Our target is a transcriptional regulator from Clostridium, with this sequence: MLMDLEEEPILYSDKNPLKSDTSNEEWSDYYEEFFKKTELKGPAFVGSVIDKNDLLSGRFGRIDRLFVRVDKPDAIIKPPGLYAVTYYRGSYESIVDFYKGFMRKIKEQGLTICGDAYEEYLLNILATQNSRNFVTKISVAVKK

And we start from this 76-residue minibinder: MSEAARQRNLIVLFDSAANLLYEALETGATDKEIVERLKELAKGQKDDLEKIERLLRTFVPRLSKVVEEAIREARQ

Predicted structure:
Amino acid sequence: MLMDLEEEPILYSDKNPLKSDTSNEEWSDYYEEFFKKTELKGPAFVGSVIDKNDLLSGRFGRIDRLFVRVDKPDAIIKPPGLYAVTYYRGSYESIVDFYKGFMRKIKEQGLTICGDAYEEYLLNILATQNSRNFVTKISVAVKK
Amino acid sequence: MSEAARQRNLIVLFDSAANLLYEALETGATDKEIVERLKELAKGQKDDLEKIERLLRTFVPRLSKVVEEAIREARQ
Repeated sequence: MLMDLEEEPILYSDKNPLKSDTSNEEWSDYYEEFFKKTELKGPAFVGSVIDKNDLLSGRFGRIDRLFVRVDKPDAIIKPPGLYAVTYYRGSYESIVDFYKGFMRKIKEQGLTICGDAYEEYLLNILATQNSRNFVTKISVAVKK
Repeated sequence: MSEAARQRNLIVLFDSAANLLYEALETGATDKEIVERLKELAKGQKDDLEKIERLLRTFVPRLSKVVEEAIREARQ
């Protein structure tokens, strides 16, 4: 679905330094460092970013950065504008195949990807133990 | 499990655990309720329990004993 989105203040983690398989401990440290940076005193609902160049190259498996919406003076602006927005229902095991179909639909509509993809985990393990019922919102900036 | 799935599952697990603990503090949940919710969250994630414990103790240190108990029970 095409949507005109307003700008949003966010924070990014540092870019994921992990070029090969990463231990679970390294992932835990990476998340912990980002969460501390947010200084949030309540639920964060951290999302993930897939880099634009990875999207253009058909690489959908690697998380480039984490992000979270914040109201802080050092926040950056998630750009406003036209986004292709979709909702993936399923386990994370099939998300790469889902992205292939999503990118194909964008191309078939005559749209050009012009930004990163943002993943938000709307229905997850907090609500259900059945991963087939997870819902992930995926947003990517596009232009006609 | 693919690397793509592992990365997302870990991030979501860690964030969900932190969010659960903040919700529990806000609503006044009992230690037993917190233990049961953490055990349910950690179901099928036994290899990551030590990382979850460390993370949660950093964020809400005064619940460290409750978190320790939940992790111990989840390993059973």

The binder has three helices and lays the first across the site. There the target offers aromatic side chains, including Trp27, Tyr31, Phe35 and Tyr92, a loop from Lys41 to Val46 with accessible backbone, and a hydrophobic patch at Ile125 and Leu126. Every structure and outcome here is computed, and none is measured.

We begin with N9V/L10K/F14V/D48N, and predicted binding worsens sharply. In the starting design, the binder's Leu10 and Phe14 lie against target Trp27, its Asn9 rests on target Tyr92, and its Asp48 hydrogen-bonds to target Asn24. The variant cannot be placed reliably, so we have no new contacts to read. Losing hydrophobic cover for the tryptophan is a plausible cause, but the four replacements cannot be separated.

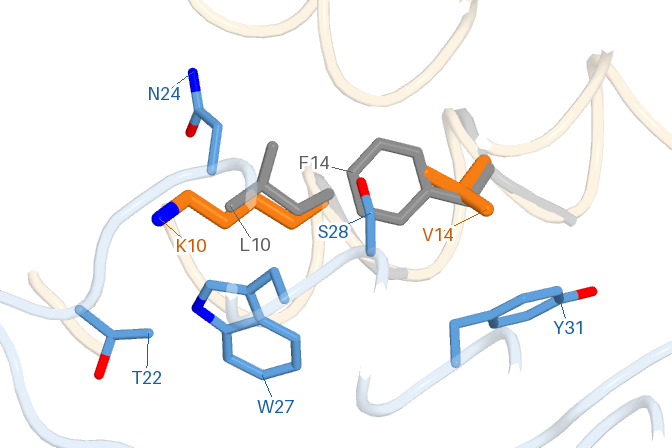
L10K and F14V near target Asn24, Trp27 and Tyr31, with old side chains gray, new ones orange and target residues blue. Here and below, any dashes link polar atoms that lie close in one sampled model; the description keeps to bonds found in a majority of the models.

The I11D variant's affinity is estimated to be far lower than that of the starting design. Ile11, on the binder's first helix, nestles against target Trp27 and Leu66. With aspartate, no dependable arrangement emerges, probably because burying a charge among those side chains strips it of water and offers little in return.

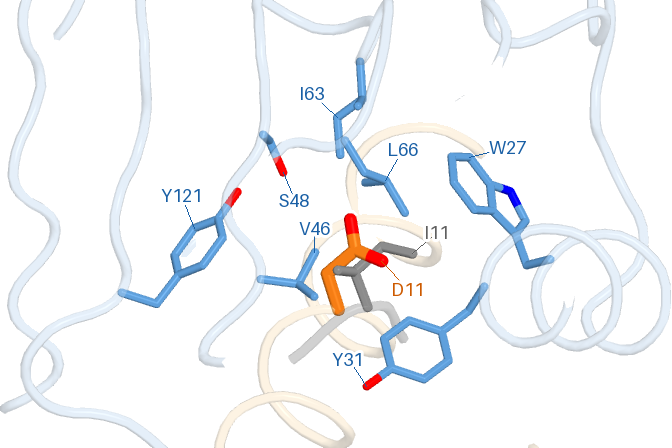
I11D, laid onto the earlier design's pose, among target Trp27, Ile63, Leu66 and Tyr121.

Following M1I/E3K/L10E/K43R, computed affinity decreases. Binder positions 1 and 43 only graze the target before and after, while the new Lys3 reaches target Ser20. Glu10 stays on target Trp27 but gives up leucine's contact with target Asn24, and the binder's Arg6 loses its hydrogen bond to the target backbone. A charge at position 10 may be the problem, though it is not tested alone.

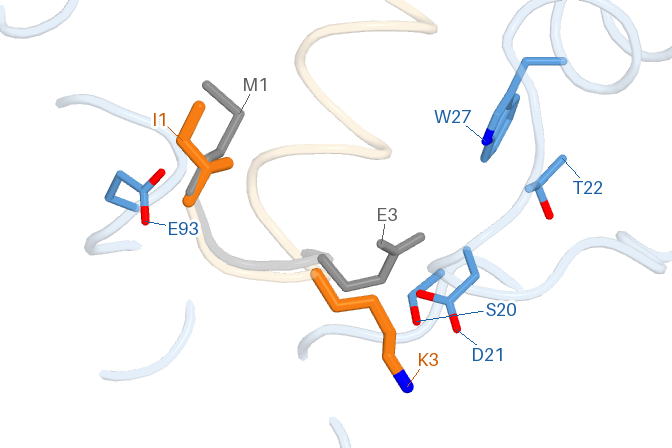
E3K and M1I, with target Ser20, Trp27 and Glu93.

Predicted binding with Y22D worsens. The binder's Tyr22, late in the first helix, spreads over target Phe35, Lys41, Gly42 and Pro43, whereas aspartate reaches only the glycine. A short, charged side chain seems a poor cover for this largely nonpolar surface.

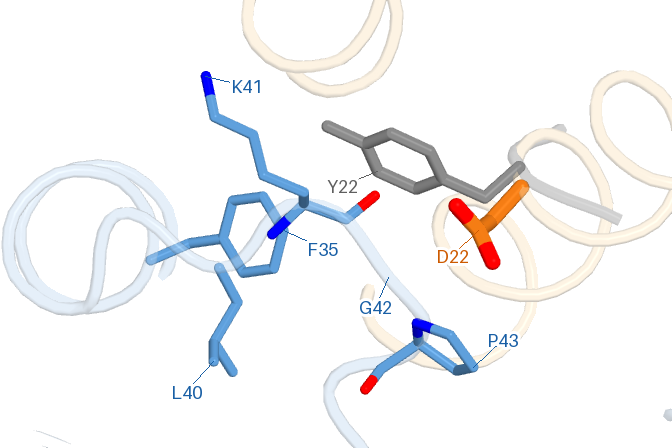
Y22D beside target Phe35, Lys41, Gly42 and Pro43.

The A5I/R6M/D15N/Y22L variant's affinity is estimated to be higher than that of the start, so it becomes the best design so far and we carry all four replacements forward. The binder's Asn15 keeps aspartate's hydrogen bonds to target Tyr31 and the Val46 backbone, and trades the backbone of target Phe45 for that of Ala44. Leu22 covers the same residues as tyrosine did. Meanwhile Ile5 touches target Glu93 but no longer Tyr92, and Met6 gives up arginine's hydrogen bonds. This design alone cannot tell us which replacement helps.

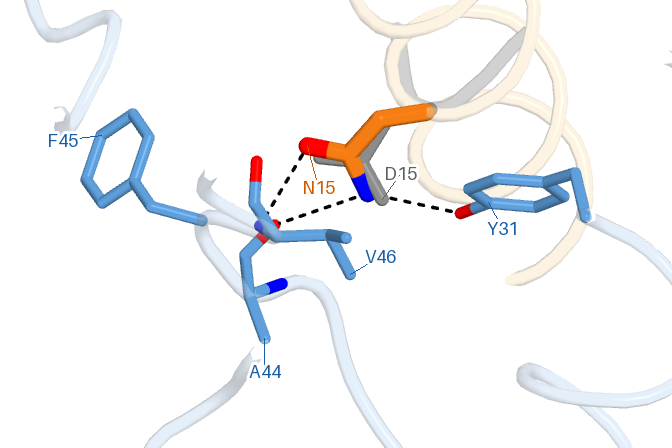
D15N with target Tyr31, Ala44, Phe45 and Val46.

Following L22Y, with that new design as reference, modelled affinity decreases steeply. The restored tyrosine still lies on the target loop but lacks leucine's contact with target Phe35, and the binder's Asn15 loses its bond to the backbone of target Ala44. This single reversal shows that leucine is preferred here, perhaps because the larger ring shifts how the helix sits.

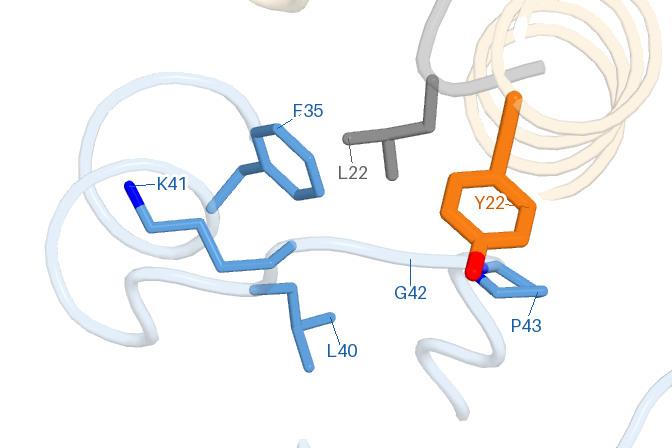
L22Y beside target Phe35 and the loop from Leu40 to Pro43.

Binding with N19H/L22F/E23V/A70M is predicted to worsen greatly. The binder's His19 keeps asparagine's hydrogen bond to the backbone of target Ala44 and adds contact with target Phe45 and Leu126. However, Phe22 misses target Phe35, Val23 loses glutamate's contact with target Pro43, and Met70 finds no lasting partner. A ring at position 22 is again a suspect, though only one of several.

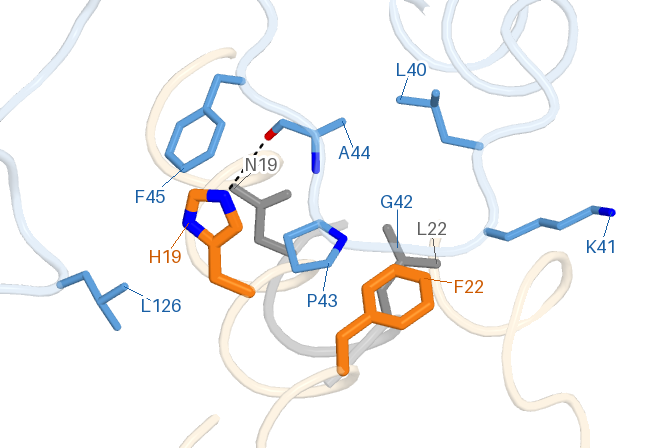
L22F and N19H along target Lys41 to Phe45, with Leu126.

The N15D variant's affinity is estimated to be far below that of the best design so far. The binder's Asn15 hydrogen-bonds to target Tyr31 and the loop backbone, and with aspartate the complex becomes too uncertain to interpret. An amide can donate as well as accept hydrogen bonds, and is cheaper to bury than a carboxylate. That may explain the preference, although aspartate does find a place here in the starting design.

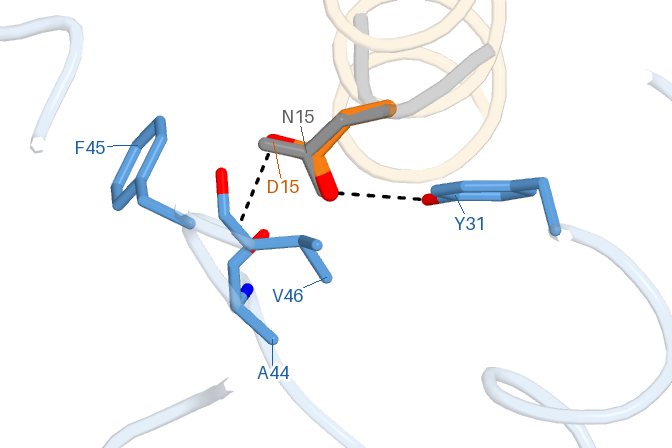
N15D with target Tyr31 and Ala44 to Val46.

Following N19I, expected affinity decreases sharply. The binder's Asn19 rests on target Pro43 and hydrogen-bonds to the backbone of target Ala44. The variant has no trustworthy placement, but an isoleucine side chain cannot make such a bond, which suggests that this stretch of backbone needs a polar partner.

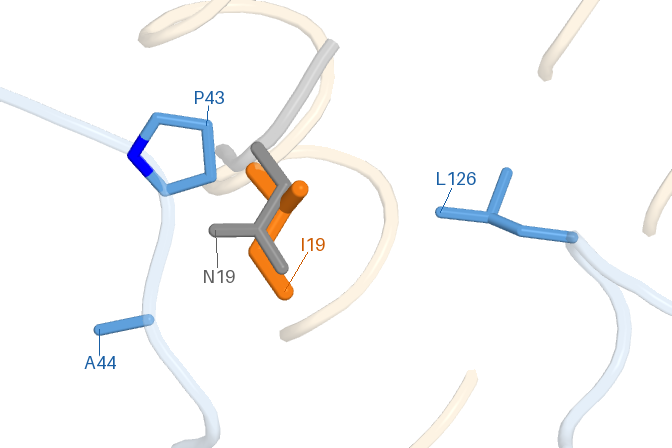
N19I, laid onto the earlier design's pose, near target Pro43, Ala44 and Leu126.

Predicted binding with M6R improves, and this becomes the best design so far. Methionine, early in the binder's first helix, has no consistent contact with the target. Arginine restores the starting design's hydrogen bonds to target Asn24 and the backbone of target Thr22, and its long reach and donor-rich tip probably account for the gain. So we now carry forward A5I/D15N/Y22L, with Arg6 back in place.

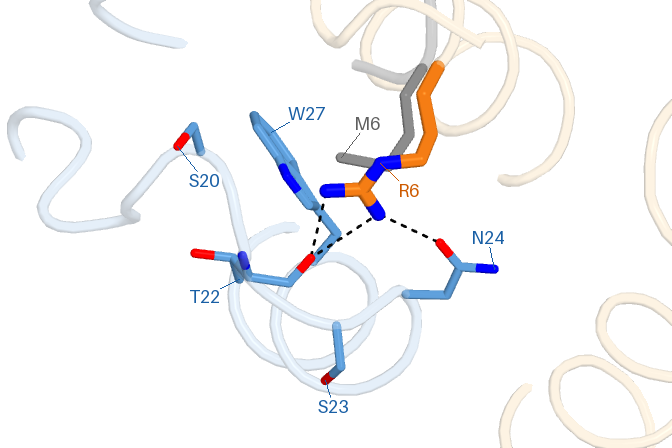
M6R near target Thr22, Ser23, Asn24 and Trp27.

The E3N/N9D/E40K/R62L variant's affinity is estimated to be much lower than that of the best design so far. Arg62, on the binder's third helix, forms salt bridges with target Asp29 and Glu32, and leucine exchanges them for contact with target Lys36. Asn3 gains a hydrogen bond to the backbone of target Ser20, Asp9 settles against target Tyr92, and Lys40 loses a marginal contact. The missing salt bridges are a reasonable explanation, but the other replacements may contribute.

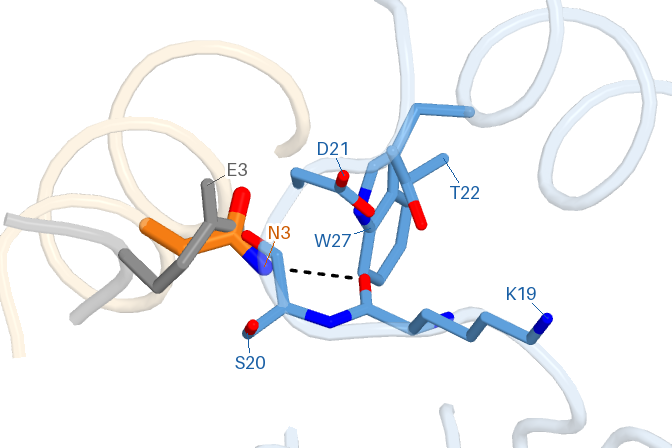
E3N near target Lys19, Ser20, Asp21 and Thr22.

Following V66N, computed affinity decreases greatly. Val66, also on the binder's third helix, sits against target Phe35 and Lys36, while asparagine holds on to neither. The binder's Gln7 and Phe14 lose contacts too, some distance away. We can infer that this small hydrophobic contact helps seat the whole binder.

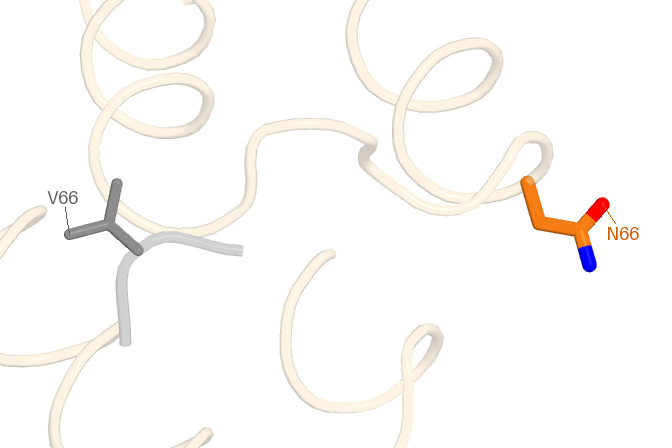
V66N, with the old binder laid onto the new pose and no target residue near enough to draw.

Binding with L22Y, now in the presence of Arg6, is predicted to worsen sharply. This time leucine and tyrosine touch the same target residues, Lys41, Gly42 and Pro43, so the local contacts do not explain the result. As in the earlier reversal, the binder's Phe14 comes off target Trp27, hinting at a shift that travels along the helix.

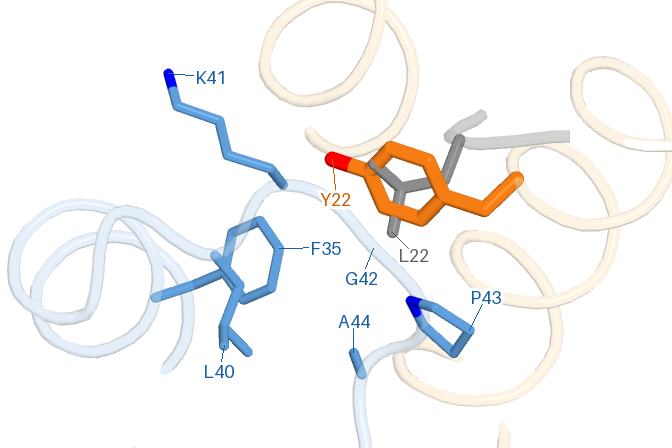
L22Y with target Phe35 and Leu40 to Ala44.

The I5A/Q7R/F14L/S16V variant's affinity is estimated to be far lower than that of the best design so far. The binder's Ala5 keeps isoleucine's partners. Arg7 hydrogen-bonds to the target backbone at Thr22, where glutamine used Ile63, and the binder's Arg6 loses its own bond to that threonine. Leu14 no longer reaches target Trp27, and Val16 loses target Ile125. Competing arginines and the loss of an aromatic ring could both matter.

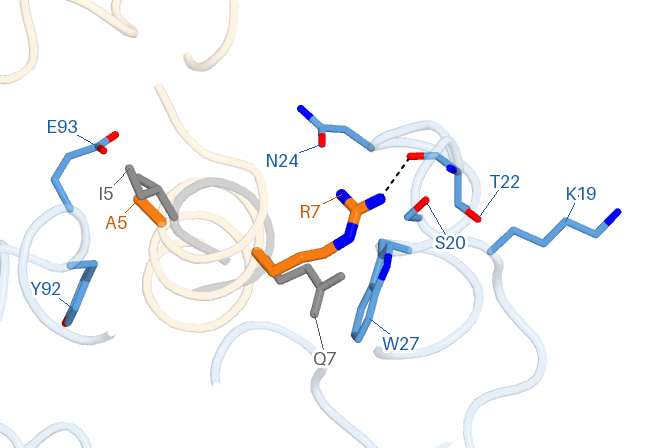
Q7R and I5A, with target Thr22, Trp27, Tyr92 and Glu93.

Following A4H/I5K/L10T/N15D, predicted affinity decreases steeply, and the binder's position becomes uncertain. Beforehand, its Ala4 fits against target Gly61, Ile5 against target Tyr92 and Glu93, and Leu10 against target Asn24 and Trp27. We have seen N15D do harm by itself. Crowding from histidine or thinner cover from threonine might add to that, but we cannot divide the blame.

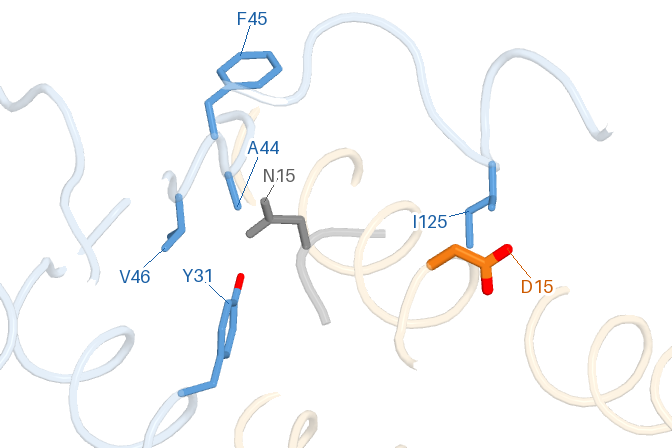
N15D, laid onto the earlier design's pose, near target Tyr31, Phe45, Val46 and Ile125.

Modelled binding with L10Q worsens greatly. The binder's Gln10 stays against target Trp27 and even forms hydrogen bonds to it and to target Asn24, both of which leucine simply leans on. Why would that not help? Probably because glutamine must give up bonds to water to make them, while leucine gains by being buried.

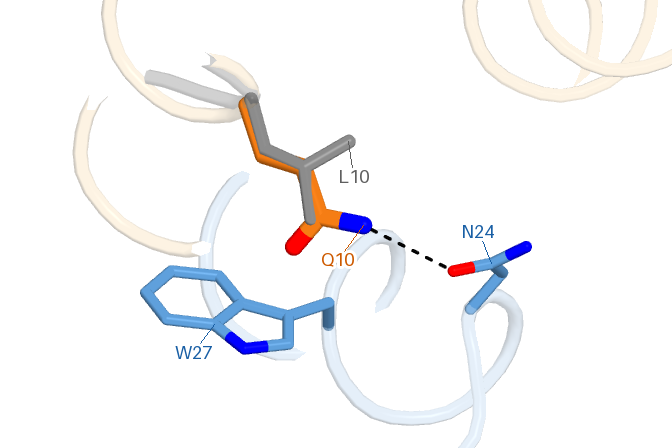
L10Q with target Asn24 and Trp27.

The Q7R/F14L/N15D/L22F variant's affinity is estimated to be far below that of the best design so far. The binder's Arg7 bonds to the target backbone at Lys19 instead of Ile63, and Leu14 again falls short of target Trp27. Asp15 adds a hydrogen bond to the backbone of target Phe45, and Phe22 gains target Phe35. No single cause is isolated, but these added contacts evidently do not make up for the rest.

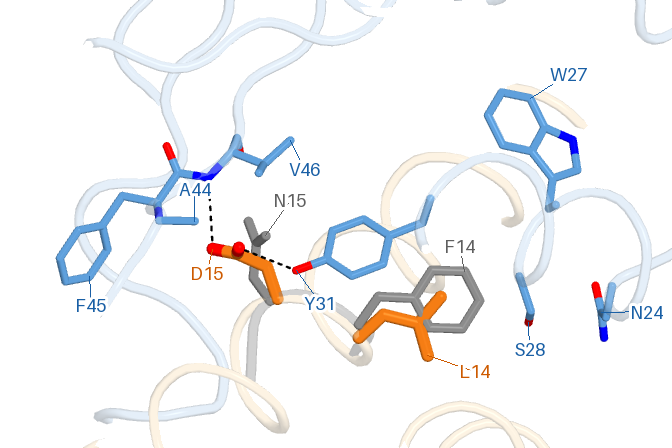
N15D and F14L, with target Trp27, Tyr31, Phe45 and Val46.

The best design overall is therefore the starting binder with A5I/D15N/Y22L. It is predicted to bind far better than the start, with a confidently modelled interface, and this is its sequence: MSEAIRQRNLIVLFNSAANLLLEALETGATDKEIVERLKELAKGQKDDLEKIERLLRTFVPRLSKVVEEAIREARQ

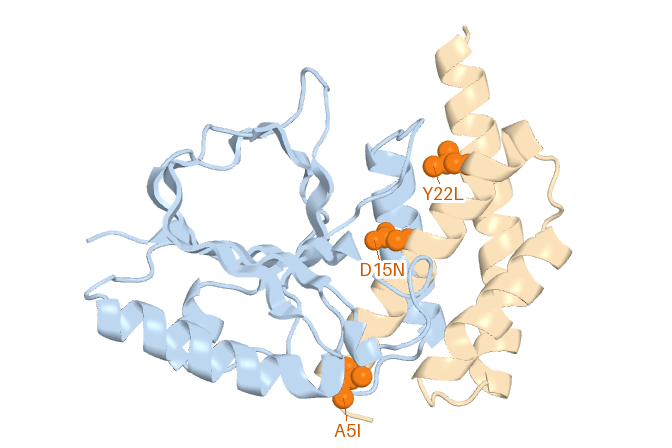
The whole final complex, with the target pale blue, the binder pale orange and the side chains changed by A5I/D15N/Y22L as orange spheres.

So what does this target want? The predictions favor a first helix that presents hydrophobic side chains to hydrophobic surface: Leu10 on target Trp27, Ile11 among target Ile63, Leu66 and Tyr121, and Leu22, in preference to tyrosine, on the target loop at Lys41 to Pro43. Where the target exposes backbone, they favor hydrogen-bonding partners, namely neutral Asn15 and Asn19 and the long Arg6. On the third helix they favor nonpolar Val66 against target Phe35. Each of these choices has a single replacement behind it.

The binder's Gln7, Phe14 and Arg62 also look worth keeping, though they change only alongside other residues. Its Arg8 forms a salt bridge with target Glu119 but is never varied, and the contribution of Ile5 is never isolated.

What the predictions disfavor is aspartate at binder positions 11, 15 or 22, a polar amide at 10 or 66, and a nonpolar side chain at 6 or 19. Above all, they caution against trading a well-placed hydrophobic contact for extra hydrogen bonds.